# Side-chain replacements in a nanobody against a DUF1840 protein

The target was a DUF1840 domain-containing protein from Pseudomonadota.

Target sequence: MLITFRCKAYANITMFGDVGLQMLKLMGHSETVPGAILANDVPQALEQLKAAVEVEKRKAANAEPENDSDEDAEPAISVNHRALPLIELLSAAVKEKCDVMWEST

Starting nanobody, numbered sequentially along the chain: DVQLVESGGGLVQPGGSLRLSCAASGFTSSLYPMSWFRQAPGKEREFIGAINVRSGTLYYADSEKGRFTISRDNSKNTLYLQMNSLRPEDTAVYYCAADRYAGTVAAEYWAYWGQGTLVTVSS

Predicted starting complex, target first:
């Protein structure tokens, strides 16, 4: 399953299904597909996602030296990198006051 | 030093089949998401499908409707694309990609690419 996130202010972001569901959870939303977040609620979802990414990032930083690249710190780094496209979409939606919608594709 | 080398492209008649290979080196293929993309003349690169590193879960673009199958042989560090029931609109350069953090189908989020292999479907 693929999940496509869209709003009027940004290009569509299509994620692998498990990644998309994880993003919904980190945004504080139910893992329901399809779904929507109204424009007035998008700022809270964005801040929750950013906060969740920062928590995972701090866990990785406290757990490893810089050159321990073969550890499971990758899940924390992966969350940060995987969230960036959606953070950009949500940021654009906040700026332009747009609803955000998603569906399986 | 990460390298991806595609092979198996060529000329095939409509309705035919091809199996593409992507030989990976410089990383363990079971630790990286890997994918196939294609680019038809005058078009942007199009996602075909990917394999997730942990679960081995396969993701396919809907446009293929089950004609294409992705598999991976970790003992050979090789990704495969089995293409069946080929049509003239499948004519494209086919690319293998890999990225440690891949979670989207957008080509710009994939760090490593092969040179591509040309598939031509024509009578």
């Amino acid at each position: 399953m693929l999940i496509t996130f869209r709003c009027k202010a940004y290009a569509n972001i299509t994620m692998f299904g498990d990644v998309g569901l994880q993003m919904l959870k980190l945004m504080g939303h139910s893992e329901t597909v399809p779904g929507a977040i109204l424009a007035n609620d998008v700022p809270q979802a964005l801040e929750q996602l950013k906060a969740a990414v920062e928590v995972e990032k701090r866990k990785a930083a406290n757990a490893e030296p810089e050159n321990d690249s073969d550890e499971d710190a990758e899940p924390a780094i992966s969350v940060n990198h995987r969230a960036l496209p959606l953070i950009e979409l949500l940021s654009a939606a906040v700026k332009e006051k747009c609803d955000v919608m998603w569906e399986s594709t | 030093d990460v390298q991806l080398v595609e092979s198996g492209g060529g000329l095939v008649q409509p309705g035919g089949s091809l199996r593409l290979s992507c030989a990976a080196s410089g990383f363990t293929s079971s630790l990286y998401p890997m994918s196939w993309f294609r680019q038809a003349p005058g078009k942007e690169r199009e996602f075909i499908g990917a394999i997730n590193v942990r679960s081995g879960t396969l993701y396919y673009a809907d446009s293929e409707k089950g004609r294409f199958t992705i598999s991976r042989d970790n003992s050979k560090n090789t990704l495969y694309l089995q293409m069946n029931s080929l049509r003239p609109e499948d004519t494209a350069v086919y690319y293998c990609a890999a990225d440690r953090y891949a979670g989207t189908v957008a080509a710009e989020y994939w760090a490593y690419w092969g040179q591509g292999t040309l598939v031509t479907v024509s009578s």

All structures and binding effects described here were computed, not measured.

## Round 1: A50L/T104N

In the A50L/T104N variant, predicted binding was weaker than in the starting design, which remained the baseline. A50 in CDR2 had rested against target F16, and T104 in CDR3 against target M15. The variant could not be placed reliably on the target. Leucine may have crowded F16, but its effect could not be separated from that of the asparagine.

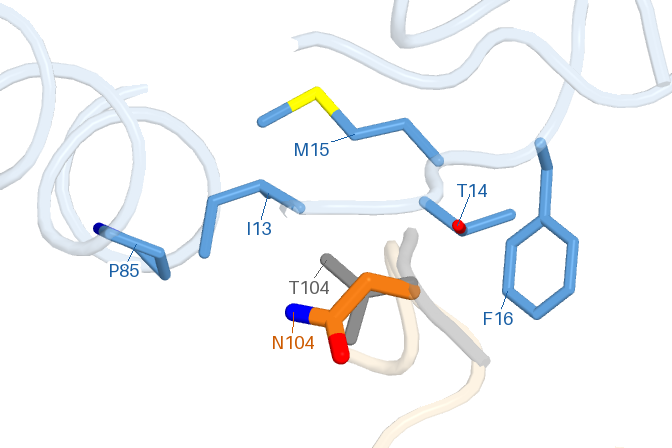
T104N is shown near target M15, F16 and P85, with the old side chain in gray, the new one in orange and target residues in blue. Dashes in these pictures mark polar contacts in a single prediction; some don't hold up in repeat predictions, and the text doesn't count them.

## Round 2: Y59D/Y101P

Introducing Y59D/Y101P gave much looser predicted binding. Y59 in CDR2 had contacted target M1, L2 and F16 and hydrogen-bonded to D18. Y101 in CDR3 had lain against the target's helical residues I77, S78 and H81, with a backbone hydrogen bond to R82. No dependable structure emerged, plausibly because two aromatic rings were removed while proline also constrained the loop.

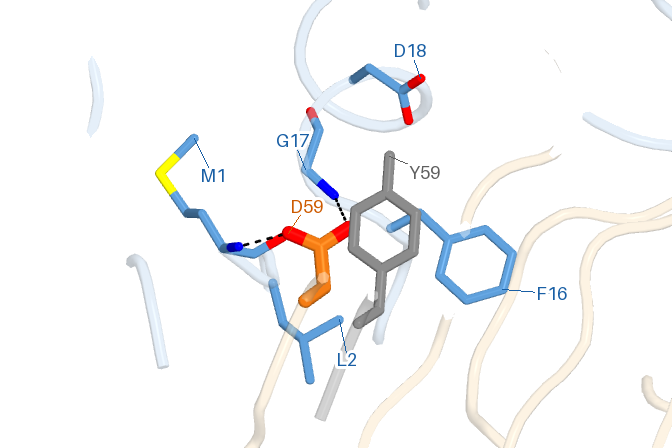
Y59D is shown with target M1, L2, F16 and D18.

## Round 3: Y59V/Y109V

The computed affinity of Y59V/Y109V appeared lower than that of the baseline. V59 reached only target L2, giving up M1, F16 and the hydrogen bond to D18. In CDR3, V109 lost the tyrosine's contact with target P85. Valine seemed too short to cover either surface, although the cost of each loss was unresolved.

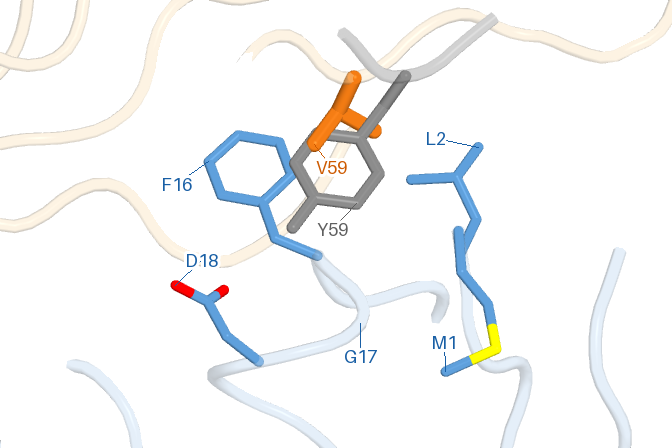
Y59V is shown beside target M1, L2, F16 and D18.

## Round 4: G103E/V105L

The G103E/V105L variant was predicted to bind far worse. In the baseline, CDR3 residues G103 and V105 formed backbone-to-backbone hydrogen bonds with target strand residues F16 and T14, respectively, and V105 also nestled against L2 and T14. The variant's binding geometry was uncertain. Such pairing requires the main chains to approach closely, which the larger side chains may have hindered.

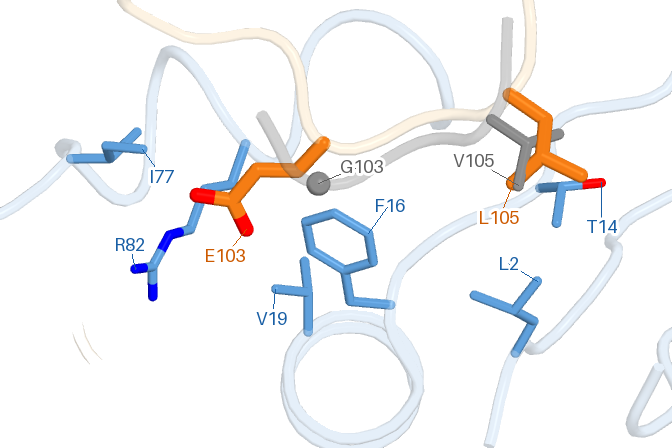
G103E/V105L is shown with target L2, T14, F16, V19 and R82.

## Round 5: Y59Q/T104Q

In the Y59Q/T104Q variant, the modelled association was weaker than in the baseline. Flexible, polar glutamines replaced both the ring lying against target M1, L2 and F16 and the threonine beside target M15. They may have suited these nonpolar neighbors less well, but no trustworthy complex was available to check this.

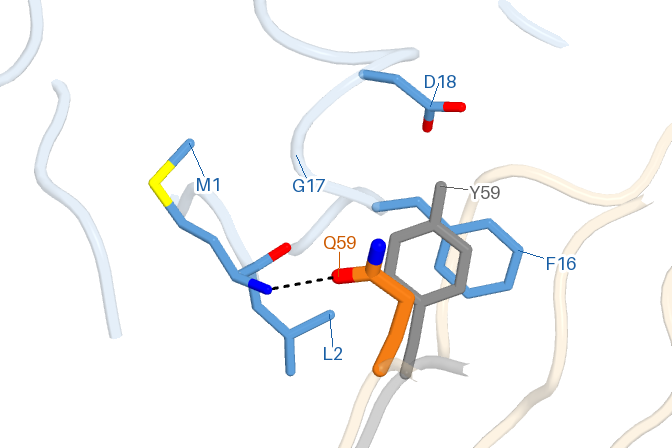
Y59Q is shown near target M1, L2, F16 and D18.

## Round 6: Y32D/L58T

Introducing Y32D/L58T tightened predicted binding, and this variant became the baseline. Neither position 32 in CDR1 nor position 58 in CDR2 touched the target consistently, before or after replacement. Both became more polar, but the contacts did not explain the gain.

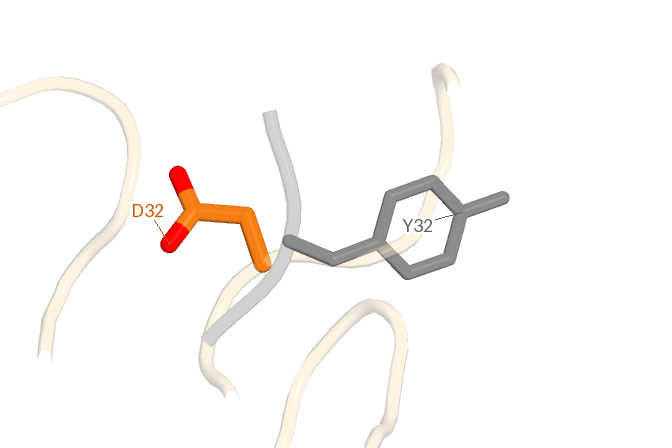
Y32D is shown with no target residue close enough to be drawn.

## Round 7: P33V/Y59W

The predicted affinity of P33V/Y59W seemed about the same as that of the baseline, and the pair was not kept. P33 in CDR1 had touched target F16, whereas V33 made no lasting contact. W59 lay against target L2 and F16 but lacked the tyrosine's hydrogen bond to D18. This suggested that a large aromatic ring could serve at position 59 even without that bond.

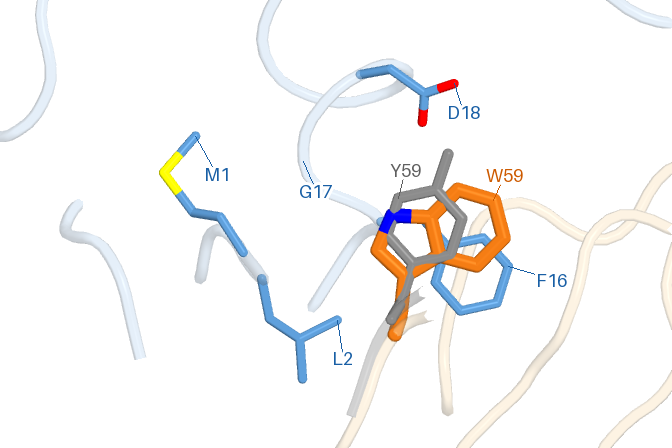
Y59W is shown with target L2, F16 and D18.

## Round 8: P33M/V105T

The P33M/V105T variant was expected to bind better, and both replacements joined the baseline. M33 preserved the contact with target F16. T105, similar in shape to valine, still met target L2 and T14 and kept the backbone pairing with T14. Binder A102 also gained a backbone hydrogen bond to target R82. Flexible methionine may have fitted the F16 ring better, or threonine may have suited the partly polar strand, but neither was tested alone.

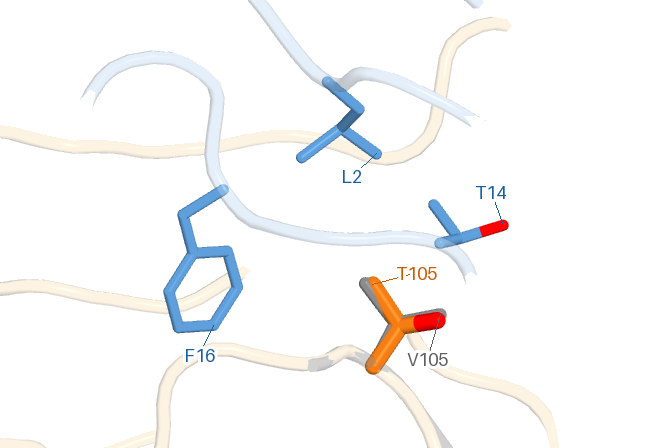
V105T is shown beside target L2, T14 and F16.

## Round 9: F27Y/G103W

In the F27Y/G103W variant, computed binding was far weaker than in the baseline. Position 27 in CDR1 had no stable target contact with either residue. W103 retained the backbone bond to target F16 and added contacts with V19, H81 and R82. However, binder Y101 lost its packing against target I77 and H81 and its bond to R82. The tryptophan apparently gained its contacts by displacing that tyrosine from the helix.

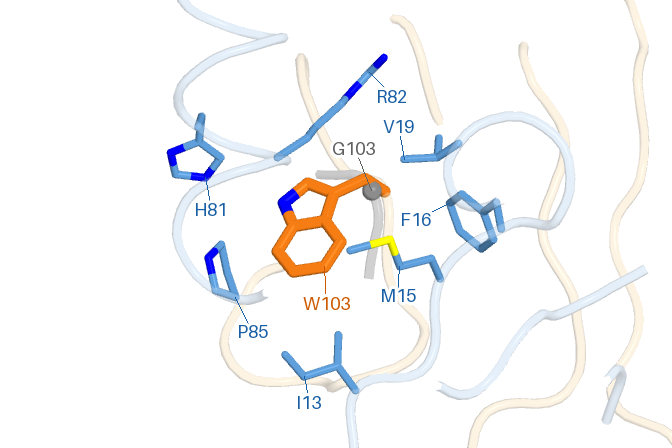
G103W is shown among target F16, V19, H81 and R82.

## Round 10: Y101D/T104Y

Introducing Y101D/T104Y left predicted binding about steady, so the baseline was retained. D101 gave up target I77 but hydrogen-bonded to S78 and H81 and kept the backbone bond to R82. Where T104 had only grazed the target, Y104 pressed against I13, M15, R82 and P85 and hydrogen-bonded to the R82 backbone. Elsewhere, binder T105 gained contact with target F16, and binder A102 lost its bond to R82. These gains and losses may have offset one another.

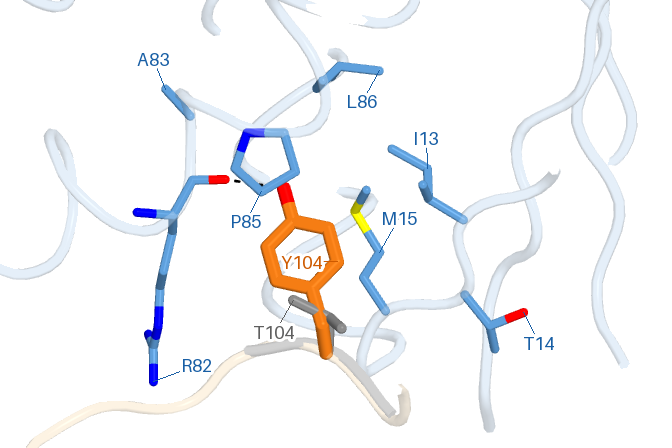
T104Y is shown with target I13, M15, R82 and P85.

## Round 11: T105R/Y109R

The modelled affinity of T105R/Y109R appeared far lower than that of the baseline. R105 stayed paired with target T14 but no longer met L2, while R109 still contacted target P85. Binder D32 gained a salt bridge with target R82, and binder A102 lost its bond to that residue. Possible causes were a poor fit of arginine beside the nonpolar L2 and added positive charge near R82.

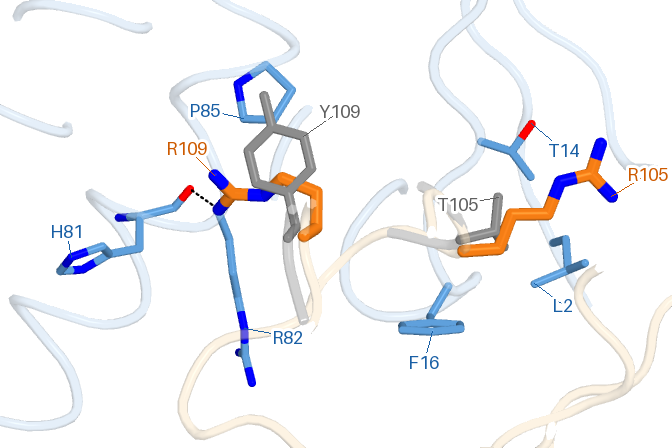
T105R/Y109R is shown with target L2, T14, R82 and P85.

## Round 12: A50K/G103A

The A50K/G103A variant was predicted to bind much worse. Both original residues had engaged target F16, A50 through packing and G103 through its backbone, and the variant had no well-defined position on the target. Lysine may have forced bulk and charge against the ring. Alternatively, even a methyl group at position 103 may have disfavored a loop shape open to glycine.

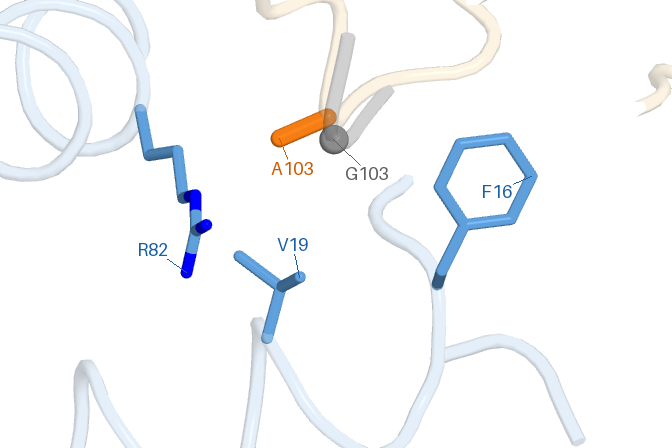
G103A is shown near target F16, V19 and R82.

## Round 13: S29H/Y59M

In the S29H/Y59M variant, the predicted interaction was much weaker than in the baseline. Neither serine nor histidine at CDR1 position 29 held a target contact. M59 touched target L2 and F16 but lost both the packing and the hydrogen bond with D18, and binder A102 lost its bond to target R82. Hydrophobic character alone seemed a poor substitute for the tyrosine.

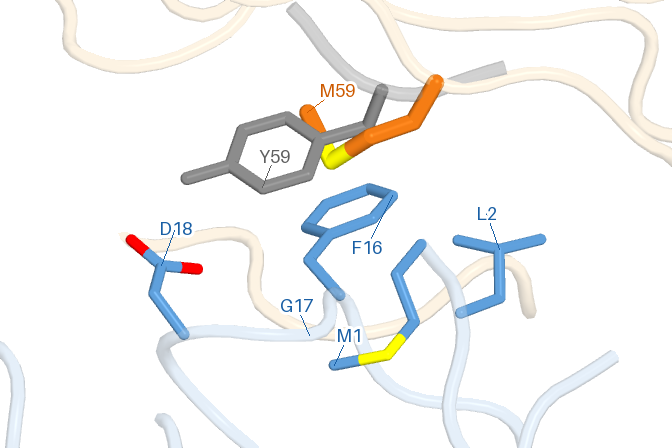
Y59M is shown beside target L2, F16 and D18.

## Round 14: S30H/Y59V

Introducing S30H/Y59V loosened computed binding greatly. Position 30 in CDR1 remained without a persistent partner. V59 reached target M1, L2 and F16 in this background, yet it did not engage D18, and the bond from binder A102 to target R82 again disappeared. Reaching the nonpolar patch with a small side chain was apparently insufficient.

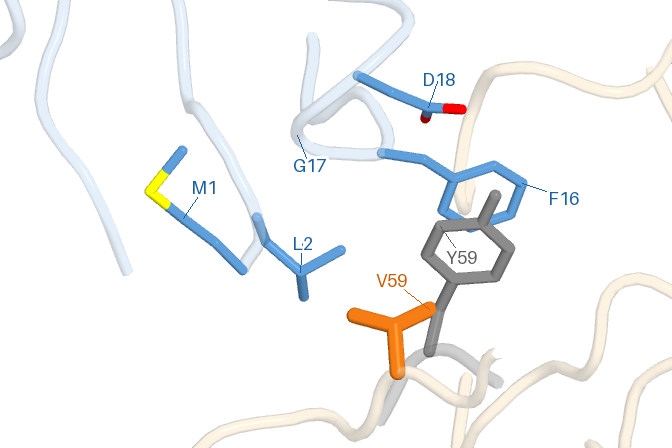
Y59V is shown with target M1, L2, F16 and D18.

## Round 15: S29K/Y59M

The expected affinity of S29K/Y59M was far below that of the baseline. K29, like the serine, made no consistent contact, and M59 again met target L2 and F16 without D18. Binder Y101 gained contact with target E74, while binder A102 lost its bond to target R82. Similar outcomes with two different residues at position 29 pointed toward Y59M as the cause, though it was not tested alone.

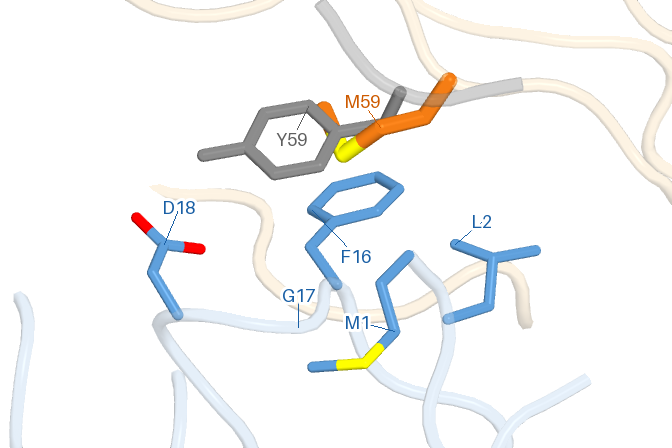
Y59M is shown near target M1, L2, F16 and D18.

## Round 16: E108R/Y109D

The E108R/Y109D variant was predicted to bind better and became the baseline. In CDR3, E108 had lacked a regular partner, whereas R108 brushed target loop residue Y10. D109 only skimmed target P85, against which the tyrosine had packed, and binder T104 settled onto target M15. These modest changes did not clearly explain the gain. Rearranging the loop's charges may have helped, and a ring at position 109 appeared dispensable in this combination.

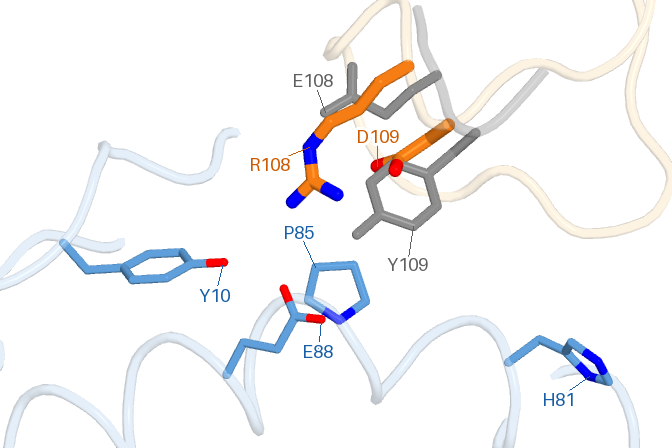
E108R/Y109D is shown with target Y10, H81, P85 and E88.

## Final design and target preferences

The best design overall carried Y32D/P33M/L58T/V105T/E108R/Y109D, accumulated in rounds 6, 8 and 16. It was predicted to bind far better than the starting nanobody, and its interface was modelled with confidence.

Final sequence: DVQLVESGGGLVQPGGSLRLSCAASGFTSSLDMMSWFRQAPGKEREFIGAINVRSGTTYYADSEKGRFTISRDNSKNTLYLQMNSLRPEDTAVYYCAADRYAGTTAARDWAYWGQGTLVTVSS

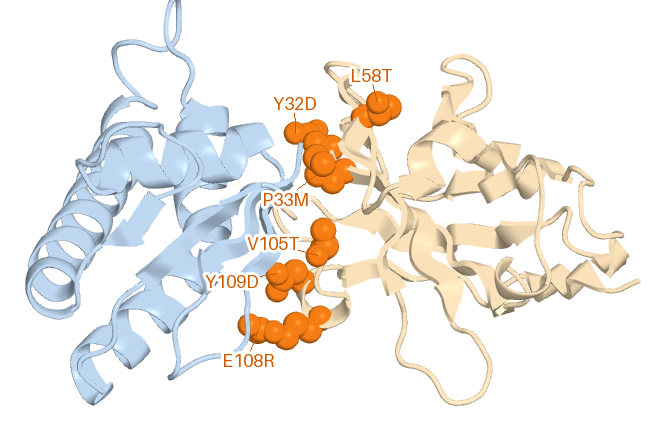
The whole final complex is shown with the target in pale blue, the binder in pale orange and the side chains that differ from the start as orange spheres.

The predictions favored a binder that surrounded target F16 with nonpolar and aromatic side chains, supplied by M33, F47, A50, Y59 and W110. Tyrosine at position 59 also hydrogen-bonded to target D18, and tryptophan was the only alternative found in a variant that matched its baseline. In CDR3, they favored glycine at 103 and a compact, branched residue at 105, whose backbones paired with target F16 and T14. Binder Y101 covered the target helix at I77, S78 and H81, while T104 met M15 and P85. Aspartate at 101 combined with tyrosine at 104 served about equally well.

Because replacements always came in pairs, preferences at single positions remained inferences. The predictions disfavored nonaromatic residues at binder position 59, larger residues at 50, every side chain tried at 103, and leucine or arginine at 105. Variants with proline at 101, an amide side chain at 104, or valine or arginine at 109 also fared poorly. The favored designs preserved the aromatic contacts around target F16 and the backbone pairing, while accepting polar or charged residues at peripheral binder positions 32, 58, 108 and 109.